User: Which surface of the target, a bacterial phosphonomutase, does this minibinder cover?

The target's sequence: MTYSERTRAFAALHNPGTPLVLYNIWDAGSAAALAKAGAQALATGSWSVAAAQGYGDGEDIPLALLLQIVTRITATCDLPLTVDFEGGFAQTPDSLTQNARSLVETGAVGVNFEDQIIGGVGLYSVAEQARRIAAMRAANADYFINARTDLFLKEPDPEKHAGLVDQALERAEAYAHAGASGFFVPGLTDATLISGITAGTPLPVNVMMRGSMSLSAMAKVGVARASYGPAPFAKAMKHLGEAFAGLT

The starting binder's sequence: KPMTIEGKTVEELIKMKPNDGMFLAFEALEKTTDSREIAFAQAMYMFGRNGSPELEKLKKFEQ

In silico complex, binder last:
Amino acid sequence: MTYSERTRAFAALHNPGTPLVLYNIWDAGSAAALAKAGAQALATGSWSVAAAQGYGDGEDIPLALLLQIVTRITATCDLPLTVDFEGGFAQTPDSLTQNARSLVETGAVGVNFEDQIIGGVGLYSVAEQARRIAAMRAANADYFINARTDLFLKEPDPEKHAGLVDQALERAEAYAHAGASGFFVPGLTDATLISGITAGTPLPVNVMMRGSMSLSAMAKVGVARASYGPAPFAKAMKHLGEAFAGLT
Amino acid sequence: KPMTIEGKTVEELIKMKPNDGMFLAFEALEKTTDSREIAFAQAMYMFGRNGSPELEKLKKFEQ
């Protein structure tokens, strides 16, 4: 399949009400395990990739190492891959476009791209993040830009999330106009509030699954994509440590 | 009583290696339905990711 054919196939997996399940991976080995288990598509998690290599989250991993890991996944697995690209490893539009071109060259068909100021305070403004997304889109017309807002992660109190929904919808609209393919709201878990997001944007909506959430409840509120963030890696590493400890 | 994640206070969590704290935060998020515990674990995740800019939000759980 051509790159363009793979990007269209990946985009076609995003159907509101029938969530695409992306159980996040961190390397070629975990990718192979999911392919054997019957996964339709693959997604990295940023902390998972970084921590597997001894780096912290928040763009601590060198971009060249991230791209090498991604290339090993696409070279050894036929499934479409989306990459958690964090804040694009750059601040300026020209550097964002260049970094996104390098990501596309790996064969990855999509990114998560967030509005959080990595290592700083708060989020980029709606207008500034829209300009950043346009720079990411300039790298390739076809690949899937899953525009992530961190409004809900930056507000740790879930009781305050209802007051953020209108801001999230403002971001979704601006990001769509800038060239986003999807809208990702990690940290938002309330099904009623998620329904407000899915009803308020034409973009396919991705949620990050967490203990109290269910795929059936997310389907009912029109979610198109359910990812698991760092939880798959955290569970695998916990299991590895427990298995070792159990030998004694 | 100060709030904890997997038995760790804010003071203990701040002293951990960032990735160790993040493992605890994600483990707690998997288990809990309590809104204050969820808020605490999310604040720890953001501190592990961004460091000092998130510290004041995390310290709110000392009280």

Reply: It covers a mix of helices and loops. The binder's second helix lies against the target's W47 and the helix running from P230 to K238. Its third and fourth helices face the target's K154 to P158 stretch, the loop around Q116 and an acidic cluster including D57, E86 and E114. All structures and binding outcomes here are computed, with none measured in the lab.

User: Is binding impaired by L29F/E54G?

Reply: Yes, it is predicted to be much weaker. In the binder's second helix, phenylalanine rests against the target's R210, as leucine does. In the fourth, glycine gives up the salt bridge to the target's K154 and may loosen the helix, though either substitution could be responsible.

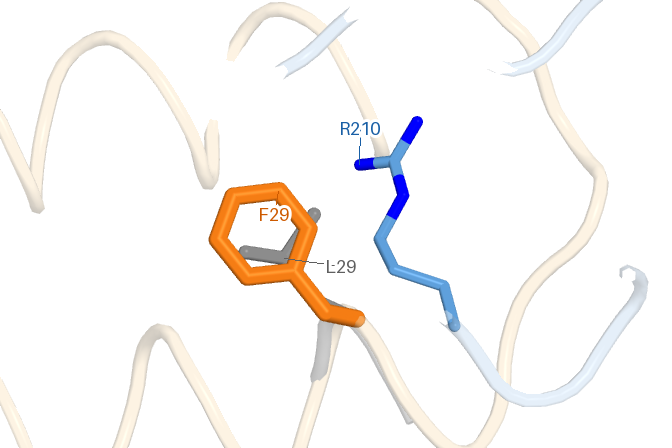
L29F beside the target's R210, with the old side chain gray, the new one orange and target residues blue. Only one of the repeated predictions is pictured each time, with dashes for its possible hydrogen bonds; the text goes by what most predictions agree on, which may be fewer bonds.

User: True or false: I38L/E54R strengthens binding to the target.

Reply: False; predicted binding falls sharply. Leucine in the third helix loses isoleucine's contact with the target's P158. Arginine at 54 finds no steady partner, and puts a positive charge where glutamate pairs with the target's K154.

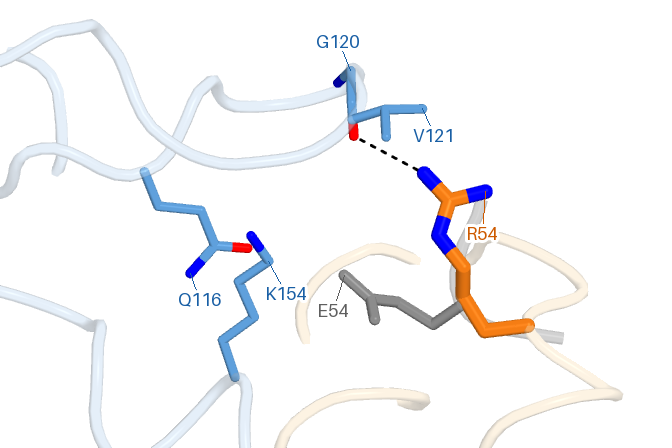
E54R with the target's Q116, G120, V121 and K154.

User: What is the expected outcome of A41G/G48A relative to the best design so far?

Reply: Likely improved, and both substitutions carry forward. Neither third-helix position holds a steady target contact before or after, so the effect is probably indirect, perhaps through how the helix sits. The binder's S35, Q42 and R49 gain contacts with the target's E159, L153 backbone and Q116 respectively, although R49 loses its salt bridge to D150.

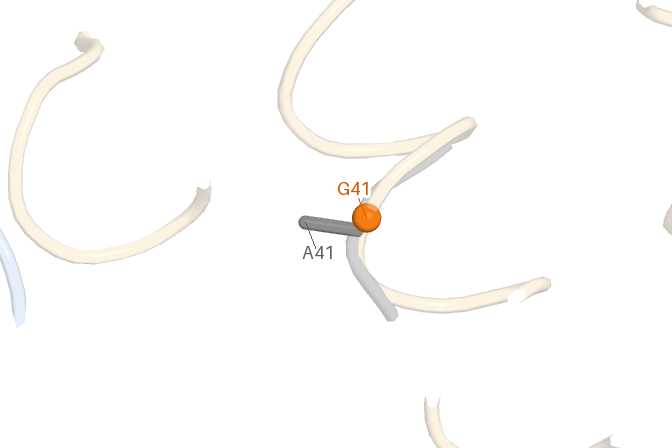
A41G, with no target residue near enough to draw.

User: Does N19H/A39M impair binding?

Reply: Yes, severely, in the prediction. The binder's N19, in the second helix, hydrogen-bonds to the target's W47 and Y55 backbone, whereas histidine only leans on W47. Methionine at 39 keeps alanine's contacts with the target's P156 and D157 and adds P158. The lost hydrogen bonds are a plausible cost, but the added bulk may matter too.

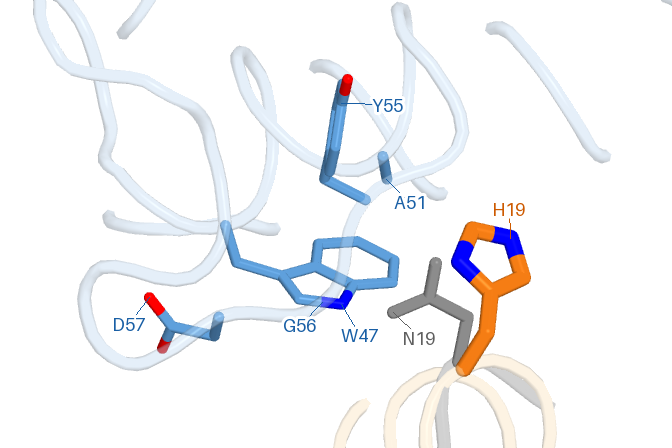
N19H with the target's W47, A51, Y55, G56 and D57.

User: True or false: F26K/S35N strengthens binding.

Reply: False; the prediction is far worse and yields no reliable arrangement of the complex, so the new contacts are unknown. The binder's F26 lies against the target's W47 and P230, a nonpolar patch that probably suits lysine poorly. Asparagine also replaces the serine that hydrogen-bonds to the target's E159.

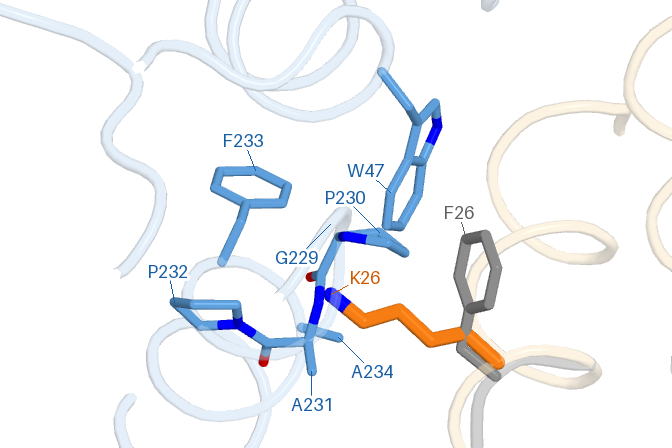
F26K laid onto the earlier design's pose, near the target's W47, P230, A231 and A234.

User: Report the expected outcome of E30W/R49I.

Reply: Likely far weaker than the best design so far, and the binder cannot be placed with confidence. Its E30 forms a salt bridge with the target's K235, while R49 reaches from the third helix to the target's D57, E86 and E114. Neither nonpolar replacement can pair with those charges.

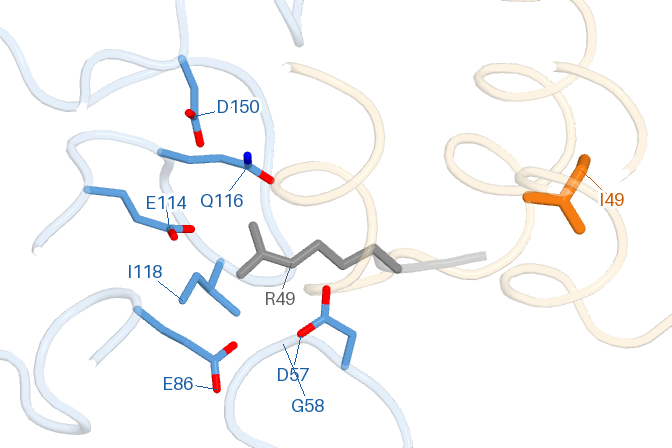
R49I laid onto the earlier design's pose, with the target's D57, E86, E114, Q116 and D150.

User: Is binding impaired by A43G/R49V?

Reply: Yes, the predicted loss is large, again with no dependable pose. Glycine removes the methyl group that meets the target's P156, and valine is too short and nonpolar to serve the acidic cluster. Two different pairs lacking R49 now behave alike, which suggests that the arginine anchors the binder.

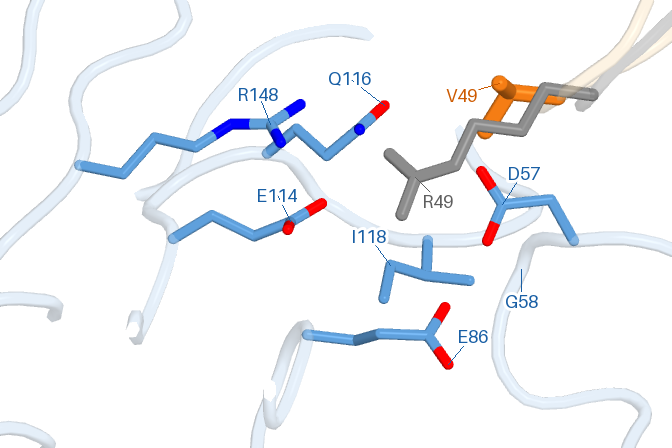
R49V with the target's D57, E86, E114, Q116 and R148.

User: True or false: A39L/Y45R strengthens binding.

Reply: False; computed binding is much weaker. Leucine meets the target's P156 and D157 just as alanine does, gaining no partner for its bulk. At 45, also in the third helix, tyrosine rests on the target's L153, while arginine only grazes L153 and M208. As in the earlier step enlarging A39, the binder's S35 loses the target's E159.

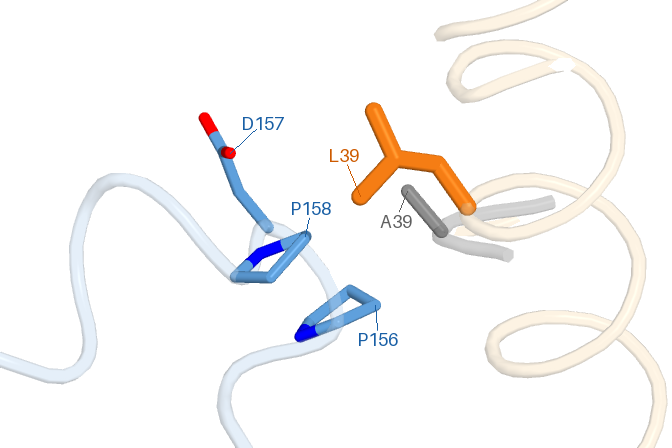
A39L with the target's P156, D157 and P158.

User: How is M22W/N50Q expected to compare with the best design so far?

Reply: Likely much worse, with the binder shifting position. Tryptophan at 22 keeps methionine's contact with the target's W47 but trades D57 for P230. Glutamine at 50 loses asparagine's hydrogen bond to the target's Q116 and sits by D57 and D60 instead. Both side chains are larger, so either might displace the binder.

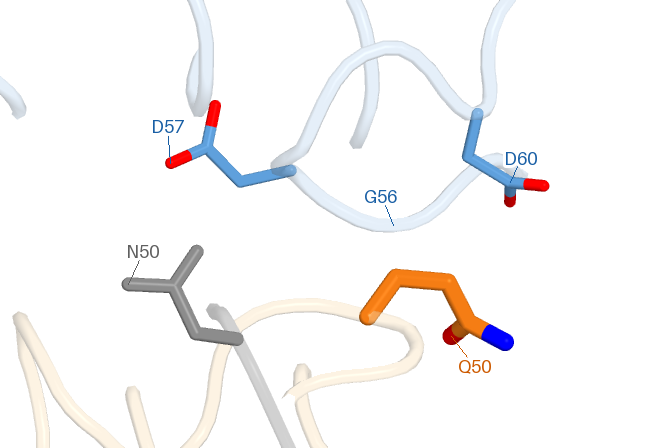
N50Q with the target's G56, D57 and D60, the old binder laid onto the new pose.

User: Does L29Y/E54A impair binding?

Reply: Yes, it is predicted to weaken. Tyrosine only brushes the target's R210, where leucine sits firmly, and alanine cannot pair with the target's K154. The drop is smaller than with L29F/E54G, perhaps because alanine supports a helix better than glycine, but both positions differ.

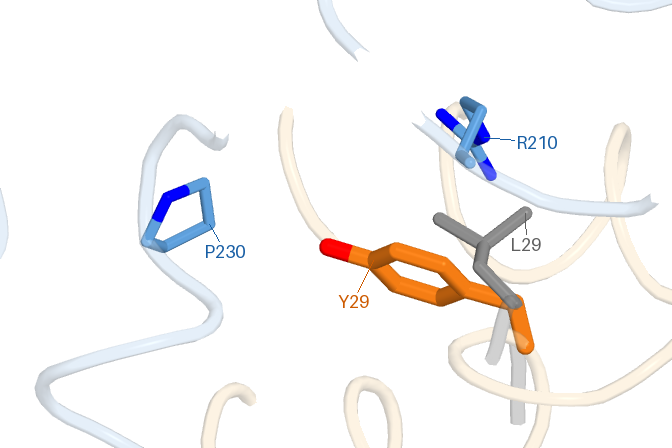
L29Y with the target's R210 and P230.

User: True or false: Y45E/M46E strengthens binding.

Reply: False; modelled binding gets weaker. E45 forms a salt bridge with the target's R210, and E46 forms one with K154 and hydrogen-bonds to Q116. However, both give up nonpolar contact with the target's L153. The new charge pairs may not repay that loss and the cost of shedding water.

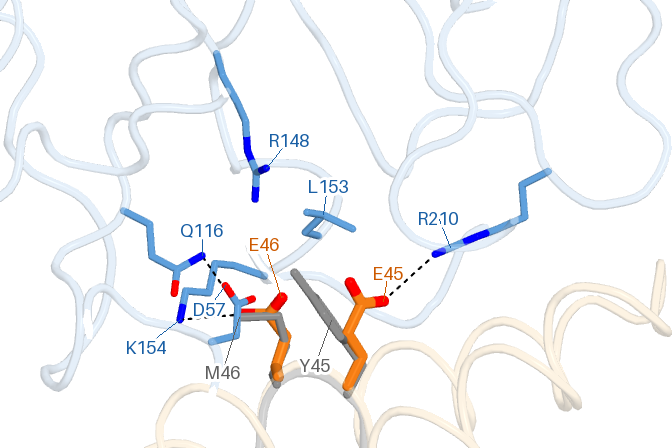
Y45E/M46E with the target's D57, Q116, R148, L153, K154 and R210.

User: Report the expected outcome of E30L/A43E.

Reply: Likely far below the best design so far. Leucine exchanges the salt bridge to the target's K235 for nonpolar contact with A231 and K235. Glutamate at 43 hardly meets the target's P156, against which alanine fits, and a charge probably suits that proline ring poorly.

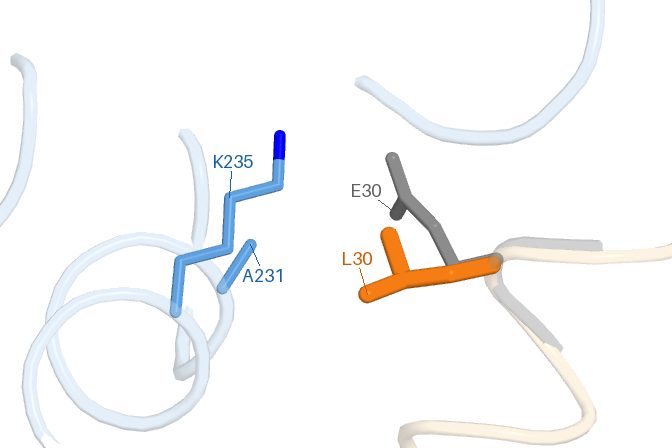
E30L with the target's A231 and K235.

User: Is binding impaired by F23M/Y45R?

Reply: Yes, heavily, according to the prediction. The binder's F23 sits among the target's W47, F233, A234 and M237; methionine keeps the others but loses F233, perhaps filling this aromatic patch less well. Arginine at 45 touches the target's L153 but comes near R148, where like charges may repel.

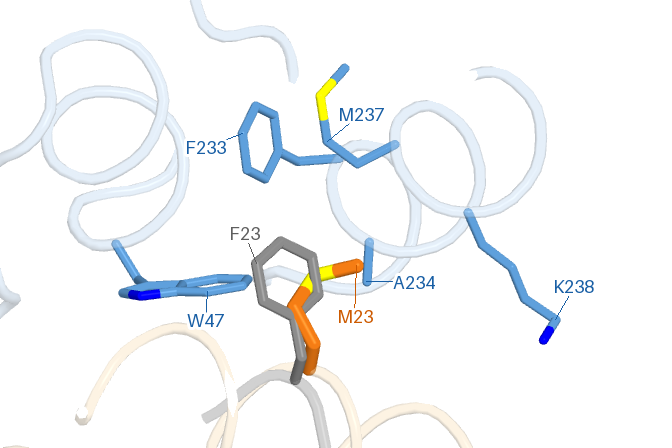
F23M with the target's W47, F233, A234, M237 and K238.

User: True or false: F26I/M44L strengthens binding.

Reply: True, predicted binding improves, and both substitutions are kept. Isoleucine retains phenylalanine's contacts with the target's W47 and P230 and adds A231 and A234, suggesting that a compact, branched side chain fits this helix surface better. Position 44 has no steady target contact either way, though leucine could help within the binder.

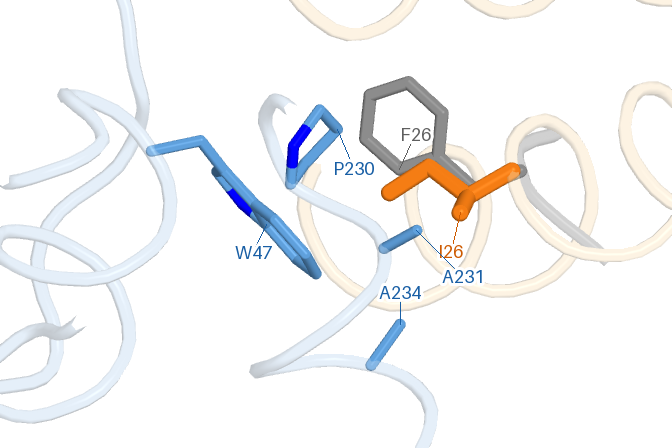
F26I with the target's W47, P230, A231 and A234.

User: What is expected of E54K/K57R relative to the best design so far?

Reply: Likely weaker binding. Lysine at 54 hydrogen-bonds to the target's Q116 but forfeits the salt bridge to K154. Arginine at binder position 57 stays against P156 and pairs with the target's E155, yet loses the hydrogen bond to the K154 backbone and brings its charge near that lysine. This region seems to prefer an acidic partner.

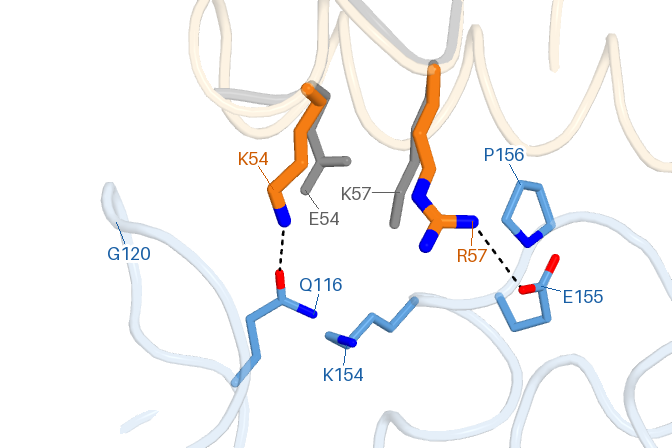
E54K/K57R with the target's Q116, G120, K154, E155 and P156.

User: Does G21V/Y45M impair binding?

Reply: No, it is predicted to be enhanced, and both substitutions carry forward. Position 21 has no steady target contact before or after, and methionine at 45 only skims the target's P230, as tyrosine does by this stage. These contacts don't explain the gain. Elsewhere, the binder's S35 regains a hydrogen bond to the target's E159, R49 meets I118 and N50 meets G119, hinting at better seating.

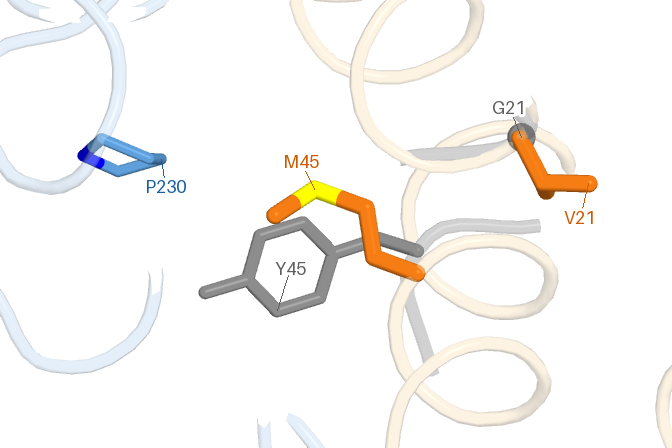
G21V/Y45M with the target's P230.

User: True or false: E30I/N50V strengthens binding.

Reply: False; the prediction is far weaker. E30 now touches the target only lightly, and isoleucine settles against its A231 and K235. Valine loses asparagine's hydrogen bonds to the target's Q116 and G119 backbone, lying by G56, D57 and D60 instead. Glutamine moves similarly, suggesting that asparagine's length and polarity both matter, though neither replacement appears alone.

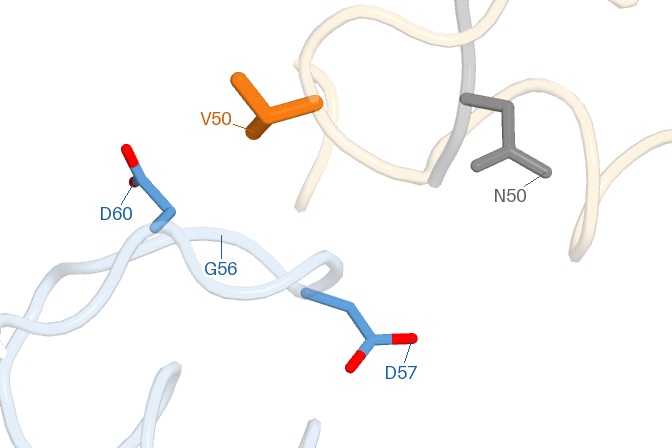
N50V with the target's G56, D57 and D60, the old binder laid onto the new pose.

User: Which design is best overall?

Reply: The one carrying G21V/F26I/A41G/M44L/Y45M/G48A. It is predicted to bind far better than the start, with a confidently modelled interface.

Its sequence: KPMTIEGKTVEELIKMKPNDVMFLAIEALEKTTDSREIAFGQALMMFARNGSPELEKLKKFEQ

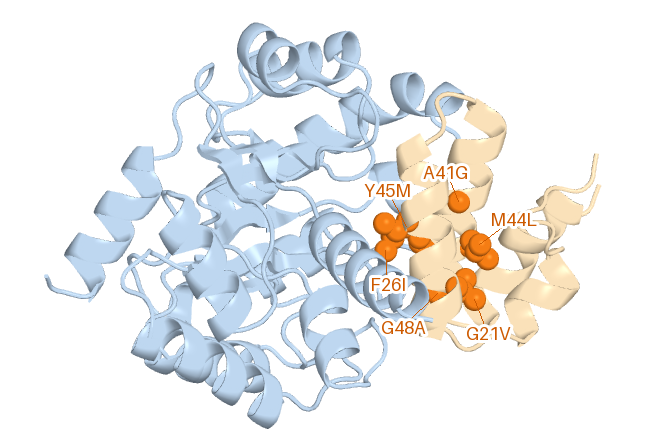
The final complex, with the target pale blue, the binder pale orange and side chains that differ from the start as orange spheres.

User: What does this target want from a binder?

Reply: Every step changes two residues, so single-position preferences are inferences. The predictions favor nonpolar side chains over the target's W47 and P230 to M237 surface: methionine at binder position 22, an aromatic ring at 23 and a branched isoleucine at 26. Against the target's P156 to P158, they favor isoleucine at 38 and small alanines at 39 and 43, with methionine at 46 beside K154.

Among polar contacts, they favor arginine at 49 for the target's D57, E86 and E114, and glutamate at 54 and lysine at 57 for the side chain and backbone of K154. Short hydrogen-bonding residues complete the interface: N19 for the target's W47 and Y55, S35 for E159, and N50 for Q116 and G119.

The predictions argue against removing those polar contacts, enlarging 39, putting aromatics at 29 or nonpolar residues at 30, and placing charges at 26, 43, 45 or 46. Positions with little direct contact still deserve attention, since every favorable step includes at least one.